Redesigning a nanobody against an AlpA family protein

The target was an AlpA family phage regulatory protein from an unclassified Bradyrhizobium, possibly a single domain of it.

Target sequence: MSSAPTCKFFLIDELAERLPFSTVTMWRMERKGRFPRRVRISPGKVAWRKSDVEAWEADPEGWCSPTGALLGQSKVA

The site combined two stretches: a helix end and the loop after it, A16 to S22, and a second helix and loop, E54 to E61. Between them they offered glutamates, exposed backbone and a nonpolar patch of L19, P20, F21, W56 and P60.

Starting nanobody, 114 residues: QVQLVETGGGLVQPGGSLRLSCTASGFISSKRSRTWYRQAPGKQRELVAVIYGLFGSTNYTDSVRGRFTISRDNTKNMVYLQMNSLKPEDTAVYYCNVAGSDSWGQGTQVTVSS

Predicted structure:
């Protein structure tokens, strides 16, 4: 059974079991820099890094996107 | 399939307090967020408070911040909403829920009469 690509990511269904937000709400929060950005893990498939979601969950109200803080860490897929 | 029962509602005067309780049947992973919603007549159901599973961080809608407190007891699978300084605009049916669940209880009526 091949599941290795998802071990570091939450898929949308997994997030829906943890967080009380609709997909639309999460997208709006993401656009405002108030929720971790999704990443493309394959053509047509997106996910969220578990480490990012867990960091957000530690301080949901105060969390901000770390844009520009780690140059070279983000690659547009 | 989780069944949820809300209790603790009632009639109170403005400025009063109530404590709501949420009992759940069945297993709920401690990593799932727990929530309180409310619905006044003619309005959409709105999120009032959330307690997140991983660290127990909380958040509230602006109209209740500083007056309501969500808390949980994972050993008893219980969630609570302490409501202080109640106002007539808090009048609603209150529902608890669990992230990922489409099942709702009957709710508990809170009425704040002037």
């Amino acid at each position: 059974m091949s599941s290795a690509p998802t071990c570091k990511f939450f898929l949308i269904d997994e997030l829906a079991e943890r967080l009380p937000f609709s997909t639309v709400t999460m997208w709006r929060m993401e656009r405002k820099g108030r929720f971790p950005r999704r990443v493309r893990i394959s053509p047509g498939k997106v996910a969220w890094r578990k480490s990012d979601v867990e960091a957000w969950e530690a301080d949901p109200e105060g969390w901000c996107s770390p844009t520009g803080a780690l140059l070279g860490q983000s690659k547009v897929a | 399939q989780v069944q949820l029962v809300e209790t603790g509602g009632g009639l109170v005067q403005p400025g009063g307090s109530l404590r709501l309780s949420c009992t759940a049947s069945g297993f709920i992973s401690s990593k799932r967020s727990r929530t309180w919603y409310r619905q006044a007549p003619g309005k959409q159901r709105e999120l009032v408070a959330v307690i997140y599973g991983l660290f127990g961080s909380t958040n509230y809608t602006d109209s209740v911040r500083g007056r309501f407190t969500i808390s949980r007891d994972n050993t008893k699978n219980m969630v609570y909403l302490q409501m202080n300084s109640l106002k007539p605009e808090d009048t609603a049916v209150y529902y608890c829920n669990v992230a990922g669940s489409d099942s709702w209880g009957q709710g508990t009526q809170v009425t704040v009469s002037s």

Numbering is sequential along each chain, with no antibody scheme applied. The nanobody's CDR1 and CDR3 met the first stretch, while CDR2 covered the nonpolar patch and the second helix. Nothing was measured in a lab; every structure and outcome was computed. Each round made swaps in the working design, the best nanobody so far, and was compared with it.

Round 1 tried L54Y/A99V/G100A, and the modelled interaction became much weaker. In CDR2, L54 had rested against target E54 and E57; in CDR3, A99 had touched target R18 and L19, and G100 had hydrogen-bonded to the backbone of A16. The variant could not be placed reliably. Every swap added bulk, so crowding was plausible, but none could be singled out.

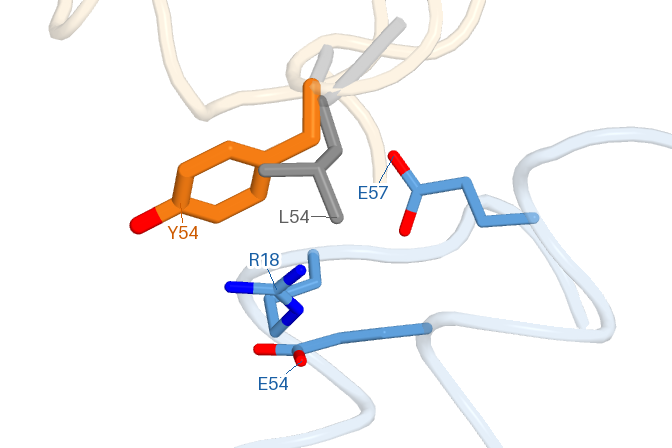
L54Y laid onto the earlier pose near target R18, E54 and E57, with the old side chain gray, the new one orange and target residues blue. Only one of the repeated predictions is pictured each time, with dashes for its possible hydrogen bonds; the discussion ignores those that don't recur across predictions.

F55Y/N59K/A99G, in round 2, was expected to help and became the working design. In CDR2, Y55 kept the contacts with target E57 and A58, while K59 reached target E61, a suitable partner for a positive charge. G99 only skimmed target A16 to P20. Binder R32 gained a salt bridge and hydrogen bond to E17, though Y52 and G53 lost some contacts. Removing the methyl at 99 may have let the loops settle differently, but the credit belonged to the set.

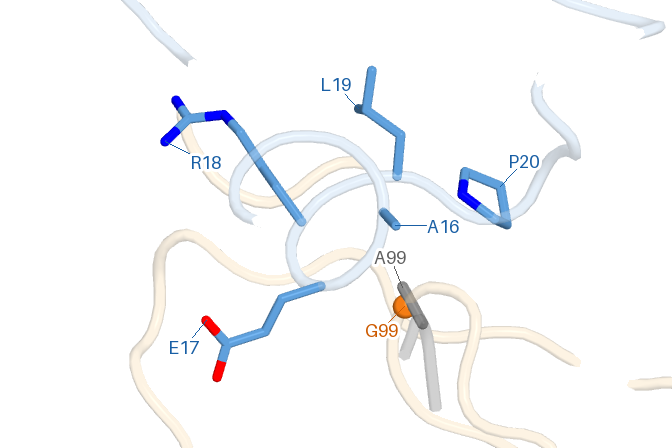
A99G beside target A16 to P20.

Round 3 made K31I in CDR1, which weakened the modelled interaction. Isoleucine lay against target R18, which lysine had hardly reached, but neighbouring R32 lost its salt bridge to target E17. The added contact apparently did not pay for altering the loop.

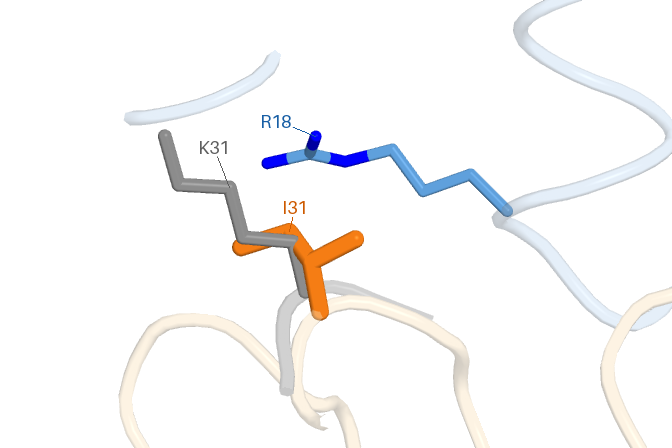
K31I beside target R18.

With S33F in round 4, the modelled interaction weakened sharply. This CDR1 serine had held the backbone of target R18 through both its own backbone and its hydroxyl. Phenylalanine has no hydroxyl and needs far more room, which probably explained why no dependable pose emerged.

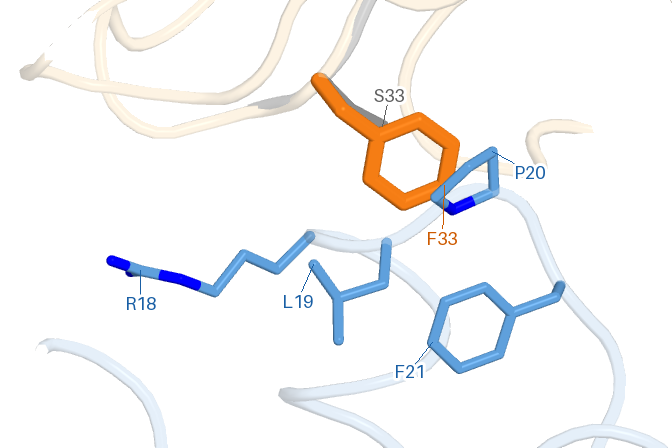
S33F laid onto the earlier pose near target R18 to F21.

Round 5 brought Y52F in CDR2; the modelled interaction grew stronger, and the swap was kept. Both rings lay on target L19, W56 and P60, but phenylalanine traded P20 for F21 and E57. A ring without a hydroxyl seemed to suit this largely nonpolar patch, even though binder R32 lost its salt bridge and binder S57 its hydrogen bond to target A58.

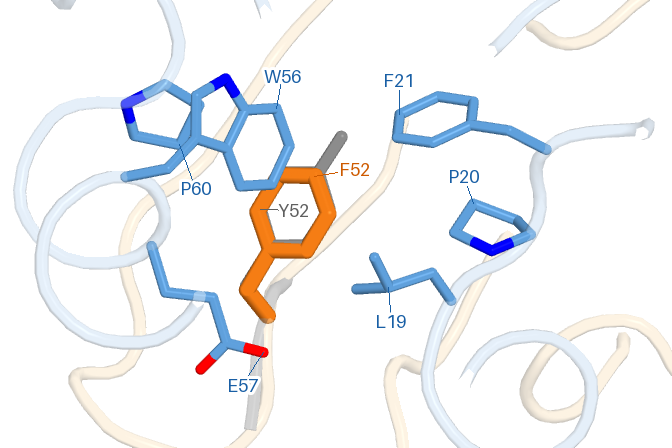
Y52F among target L19, P20, F21, W56, E57 and P60.

G99M, in round 6, was expected to hurt badly. Glycine had just brushed target A16 to P20, and with methionine the complex could not be modelled with confidence. Those faint contacts probably marked a close approach with little room for a side chain.

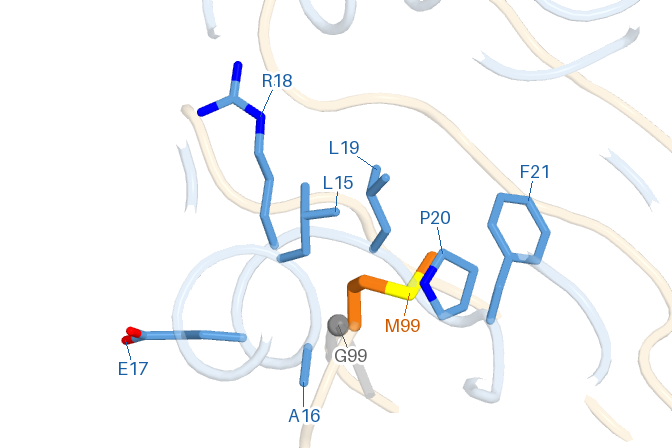
G99M laid onto the earlier pose against target L15 to F21.

Round 7 combined K31Q/G99Y/G100N and gave a far weaker modelled interaction, with no trustworthy pose. K31 had been peripheral, while G100 had hydrogen-bonded to the backbone of target A16 and L19. After the methionine result, tyrosine at 99 was the natural suspect, though this round could not isolate it.

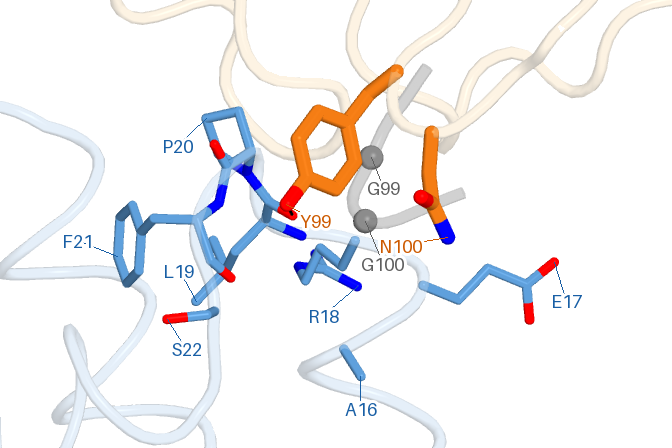
G99Y/G100N near target A16 to S22.

In round 8, G100L strengthened the modelled interaction and joined the working design. Leucine preserved the backbone hydrogen bonds to target A16 and L19 and added side-chain contact with A16, P20, F21 and S22. Binder R32 also recovered its salt bridge. Unlike its neighbour, position 100 apparently faced open surface that a hydrophobic group could cover.

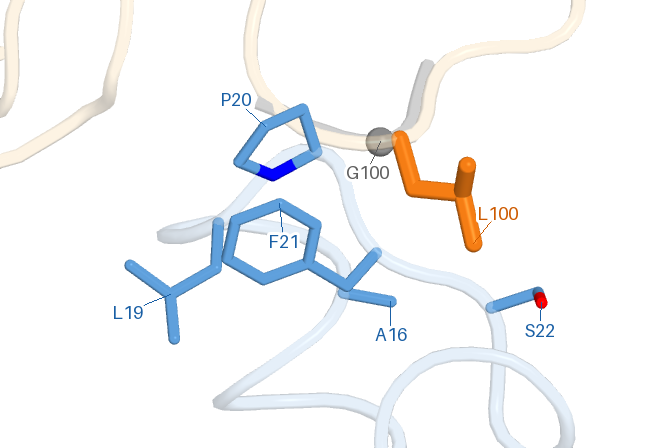
G100L beside target A16, L19, P20, F21 and S22.

K31R/S33R/G53S followed in round 9 and was expected to do considerable harm. Binder K31 and G53 had only grazed target R18 and E57, respectively, whereas S33 had been hydrogen-bonded to R18. No reliable pose remained. A long, positive arginine at 33, beside the target's own arginine, was the likeliest cause, although the other swaps may have contributed.

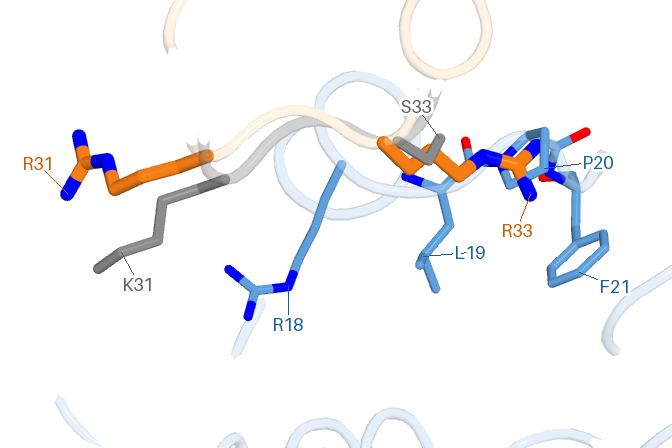
S33R and K31R laid onto the earlier pose near target R18 to F21.

Round 10 tested S33H alone, and the modelled interaction was much weaker. Histidine can form hydrogen bonds, yet serine's hold on target R18 gave way to an uncertain pose. Alongside phenylalanine and arginine, this suggested that the position needed a small residue and that polarity was not enough.

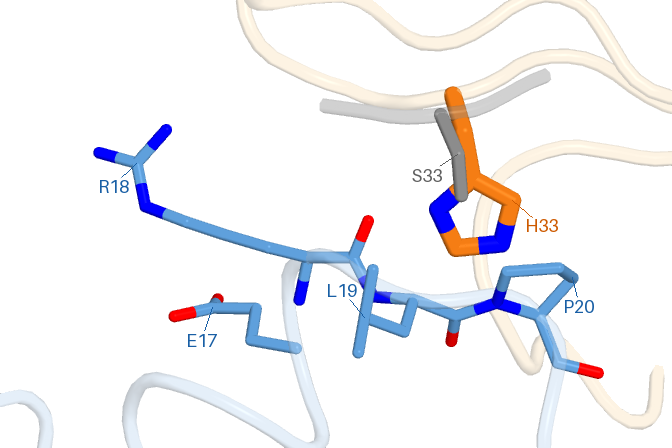
S33H near target E17 to P20.

For K31Y/L54Q/L100T, in round 11, the modelled interaction fell off steeply. Y31 leaned on target R18 and Q54 hydrogen-bonded to it, though position 54 lost its backbone bond to target E57. T100 added hydroxyl bonds to the backbone of A16 and L19 but gave up P20, F21 and S22. The new polar contacts seemed a poor exchange for leucine's coverage, although the swaps could not be separated.

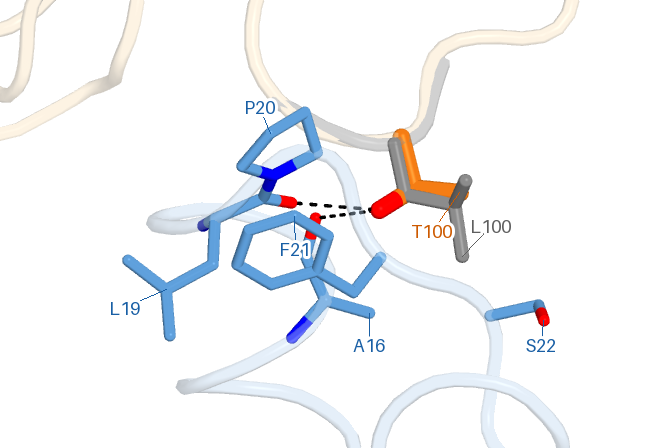
L100T beside target A16, L19, P20, F21 and S22.

Round 12 made G99Y on its own, which was expected to hurt severely. With a ring where glycine had skirted target A16 to P20, the nanobody found no settled placement. This supported the suspicion from round 7: tyrosine here was sufficient to disrupt the model.

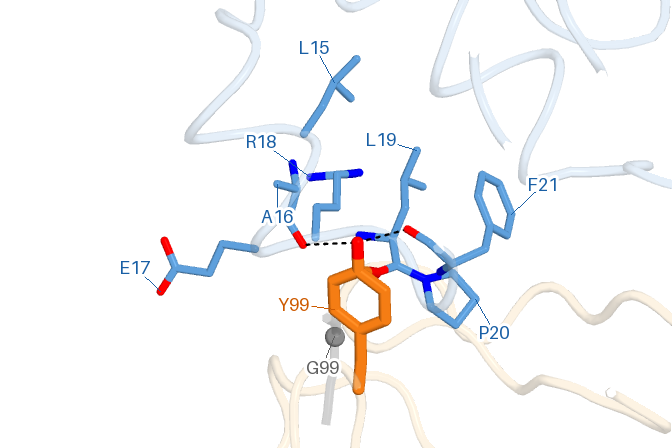
G99Y against target L15 to F21.

G99D in round 13 also left the modelled interaction far weaker, without a credible pose. Aspartate is fairly short, but it would have put a negative charge near target E17 and the backbone that glycine had approached. Size, charge or both could have been responsible.

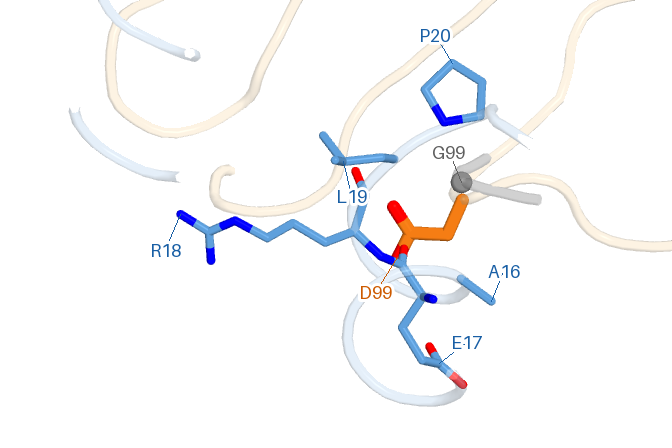
G99D laid onto the earlier pose near target A16 to P20.

Round 14 tried T35S/Y55F/T58N, and the modelled interaction weakened greatly. Local changes were small: S35 still grazed target P20, F55 still met E57 and A58, and N58 stayed at the edge near E61. Elsewhere, binder Y37, L47 and K59 gained interactions, while R32 lost its salt bridge, F52 left target E57 and L100 left A16. These shifts did not clearly explain so large a drop.

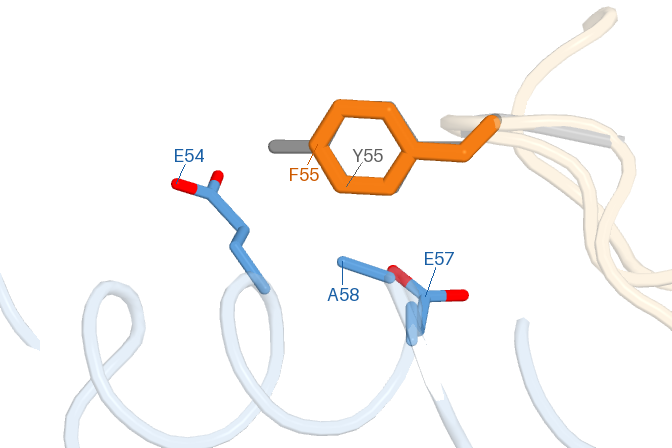
Y55F beside target E54, E57 and A58.

T58N by itself, in round 15, was expected to hurt. The CDR2 threonine had scarcely reached target P60 and E61; asparagine kept only the faint E61 contact, and binder F52 again came off target E57. Threonine may have helped shape CDR2. The loss was smaller than in round 14, implying that T35S, Y55F or their combination with T58N had added to that one.

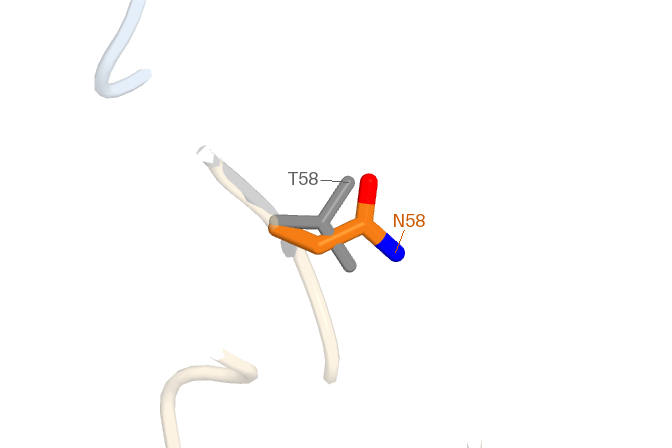
T58N, with no target residue close enough to be drawn.

Round 16 introduced G99W, and a much weaker modelled interaction resulted. The largest side chain replaced glycine next to target A16 to P20, and no convincing complex formed in the prediction, again consistent with a lack of space.

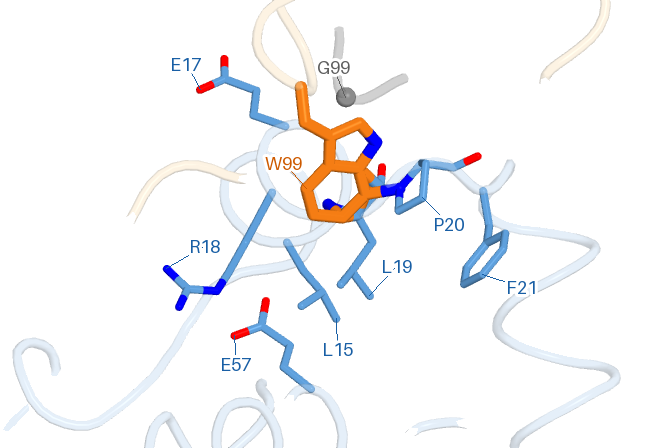
G99W near target L15, E17 to F21 and E57.

With S57G in round 17, the modelled interaction got weaker. The CDR2 serine had touched target P60 and offered its hydroxyl to the backbone of E57. Glycine substituted a backbone hydrogen bond, but binder L54 and Y55 lost their hold on E57 and R32 lost its salt bridge. Although K59 gained contact with target F21, serine seemed to brace the loop better.

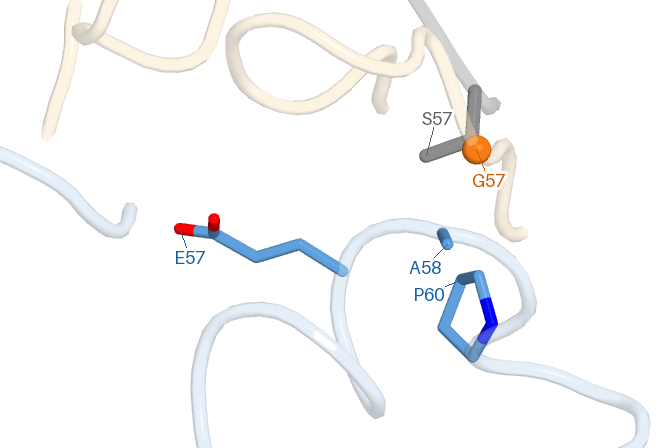
S57G beside target E57, A58 and P60.

F52D/Y55F/L100D, in round 18, was expected to hurt heavily. F52 and L100 had both covered the nonpolar patch, and Y55 had rested on target E57 and A58. The variant's placement was unreliable. Putting carboxylates on a greasy surface flanked by glutamates was the probable cause, though no swap was isolated.

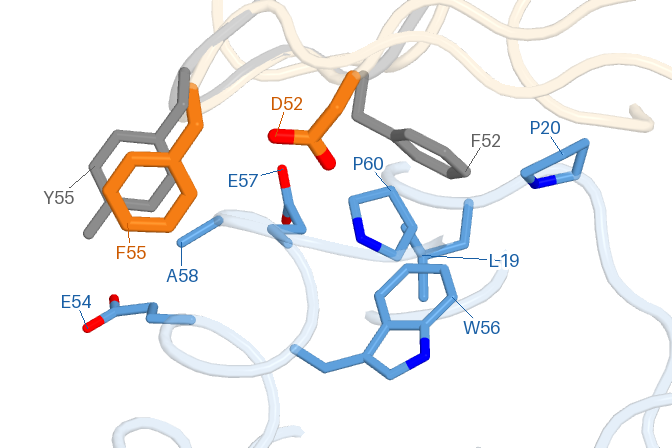
F52D and Y55F laid onto the earlier pose near target L19, P20, W56, E57, A58 and P60.

Round 19 made R32Q in CDR1, and the modelled interaction stayed about the same, so arginine remained. Glutamine kept the hydrogen bond to the backbone of target E17 while giving up the side-chain contact and salt bridge. That bridge, which had come and gone across the rounds, apparently contributed little.

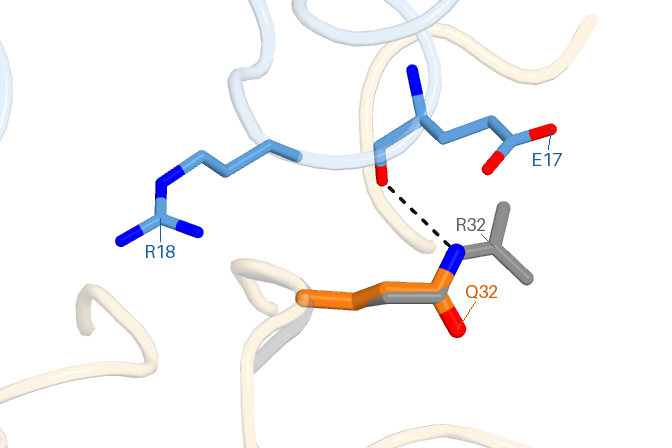
R32Q beside target E17 and R18.

The best design overall came from round 8 and carried Y52F/F55Y/N59K/A99G/G100L. Its modelled interaction was far stronger than that of the starting nanobody, and its interface was predicted with confidence.

Final nanobody: QVQLVETGGGLVQPGGSLRLSCTASGFISSKRSRTWYRQAPGKQRELVAVIFGLYGSTKYTDSVRGRFTISRDNTKNMVYLQMNSLKPEDTAVYYCNVGLSDSWGQGTQVTVSS

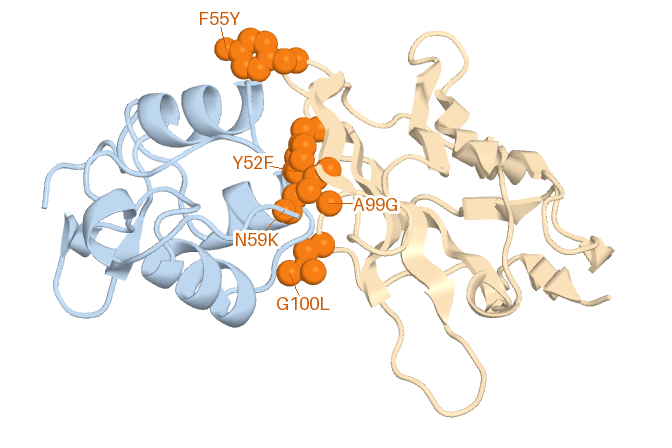
The whole final complex, with the target pale blue, the binder pale orange and the side chains that differ from the start as orange spheres.

For this target, the predictions favored hydrophobic cover of the nonpolar patch, held in place by hydrogen bonds to exposed backbone. The clearest gains came from phenylalanine at binder position 52, over target L19, F21, W56 and P60, and leucine at 100, over A16 and P20 to S22. Small residues were favored where the chains ran close: serine at 33 and 57, bonding to target R18 and E57, and glycine at 99, where the starting alanine was also tolerated. Binder L54 and Y55 lined the second helix, and K59 and framework R65 met target E61, though none was tested alone. Position 32 accepted arginine or glutamine, while K31 and T58 were best left unchanged. The predictions argued against bulk at 33, large or acidic residues at 99 and, less directly, polar or charged replacements for F52 and L100.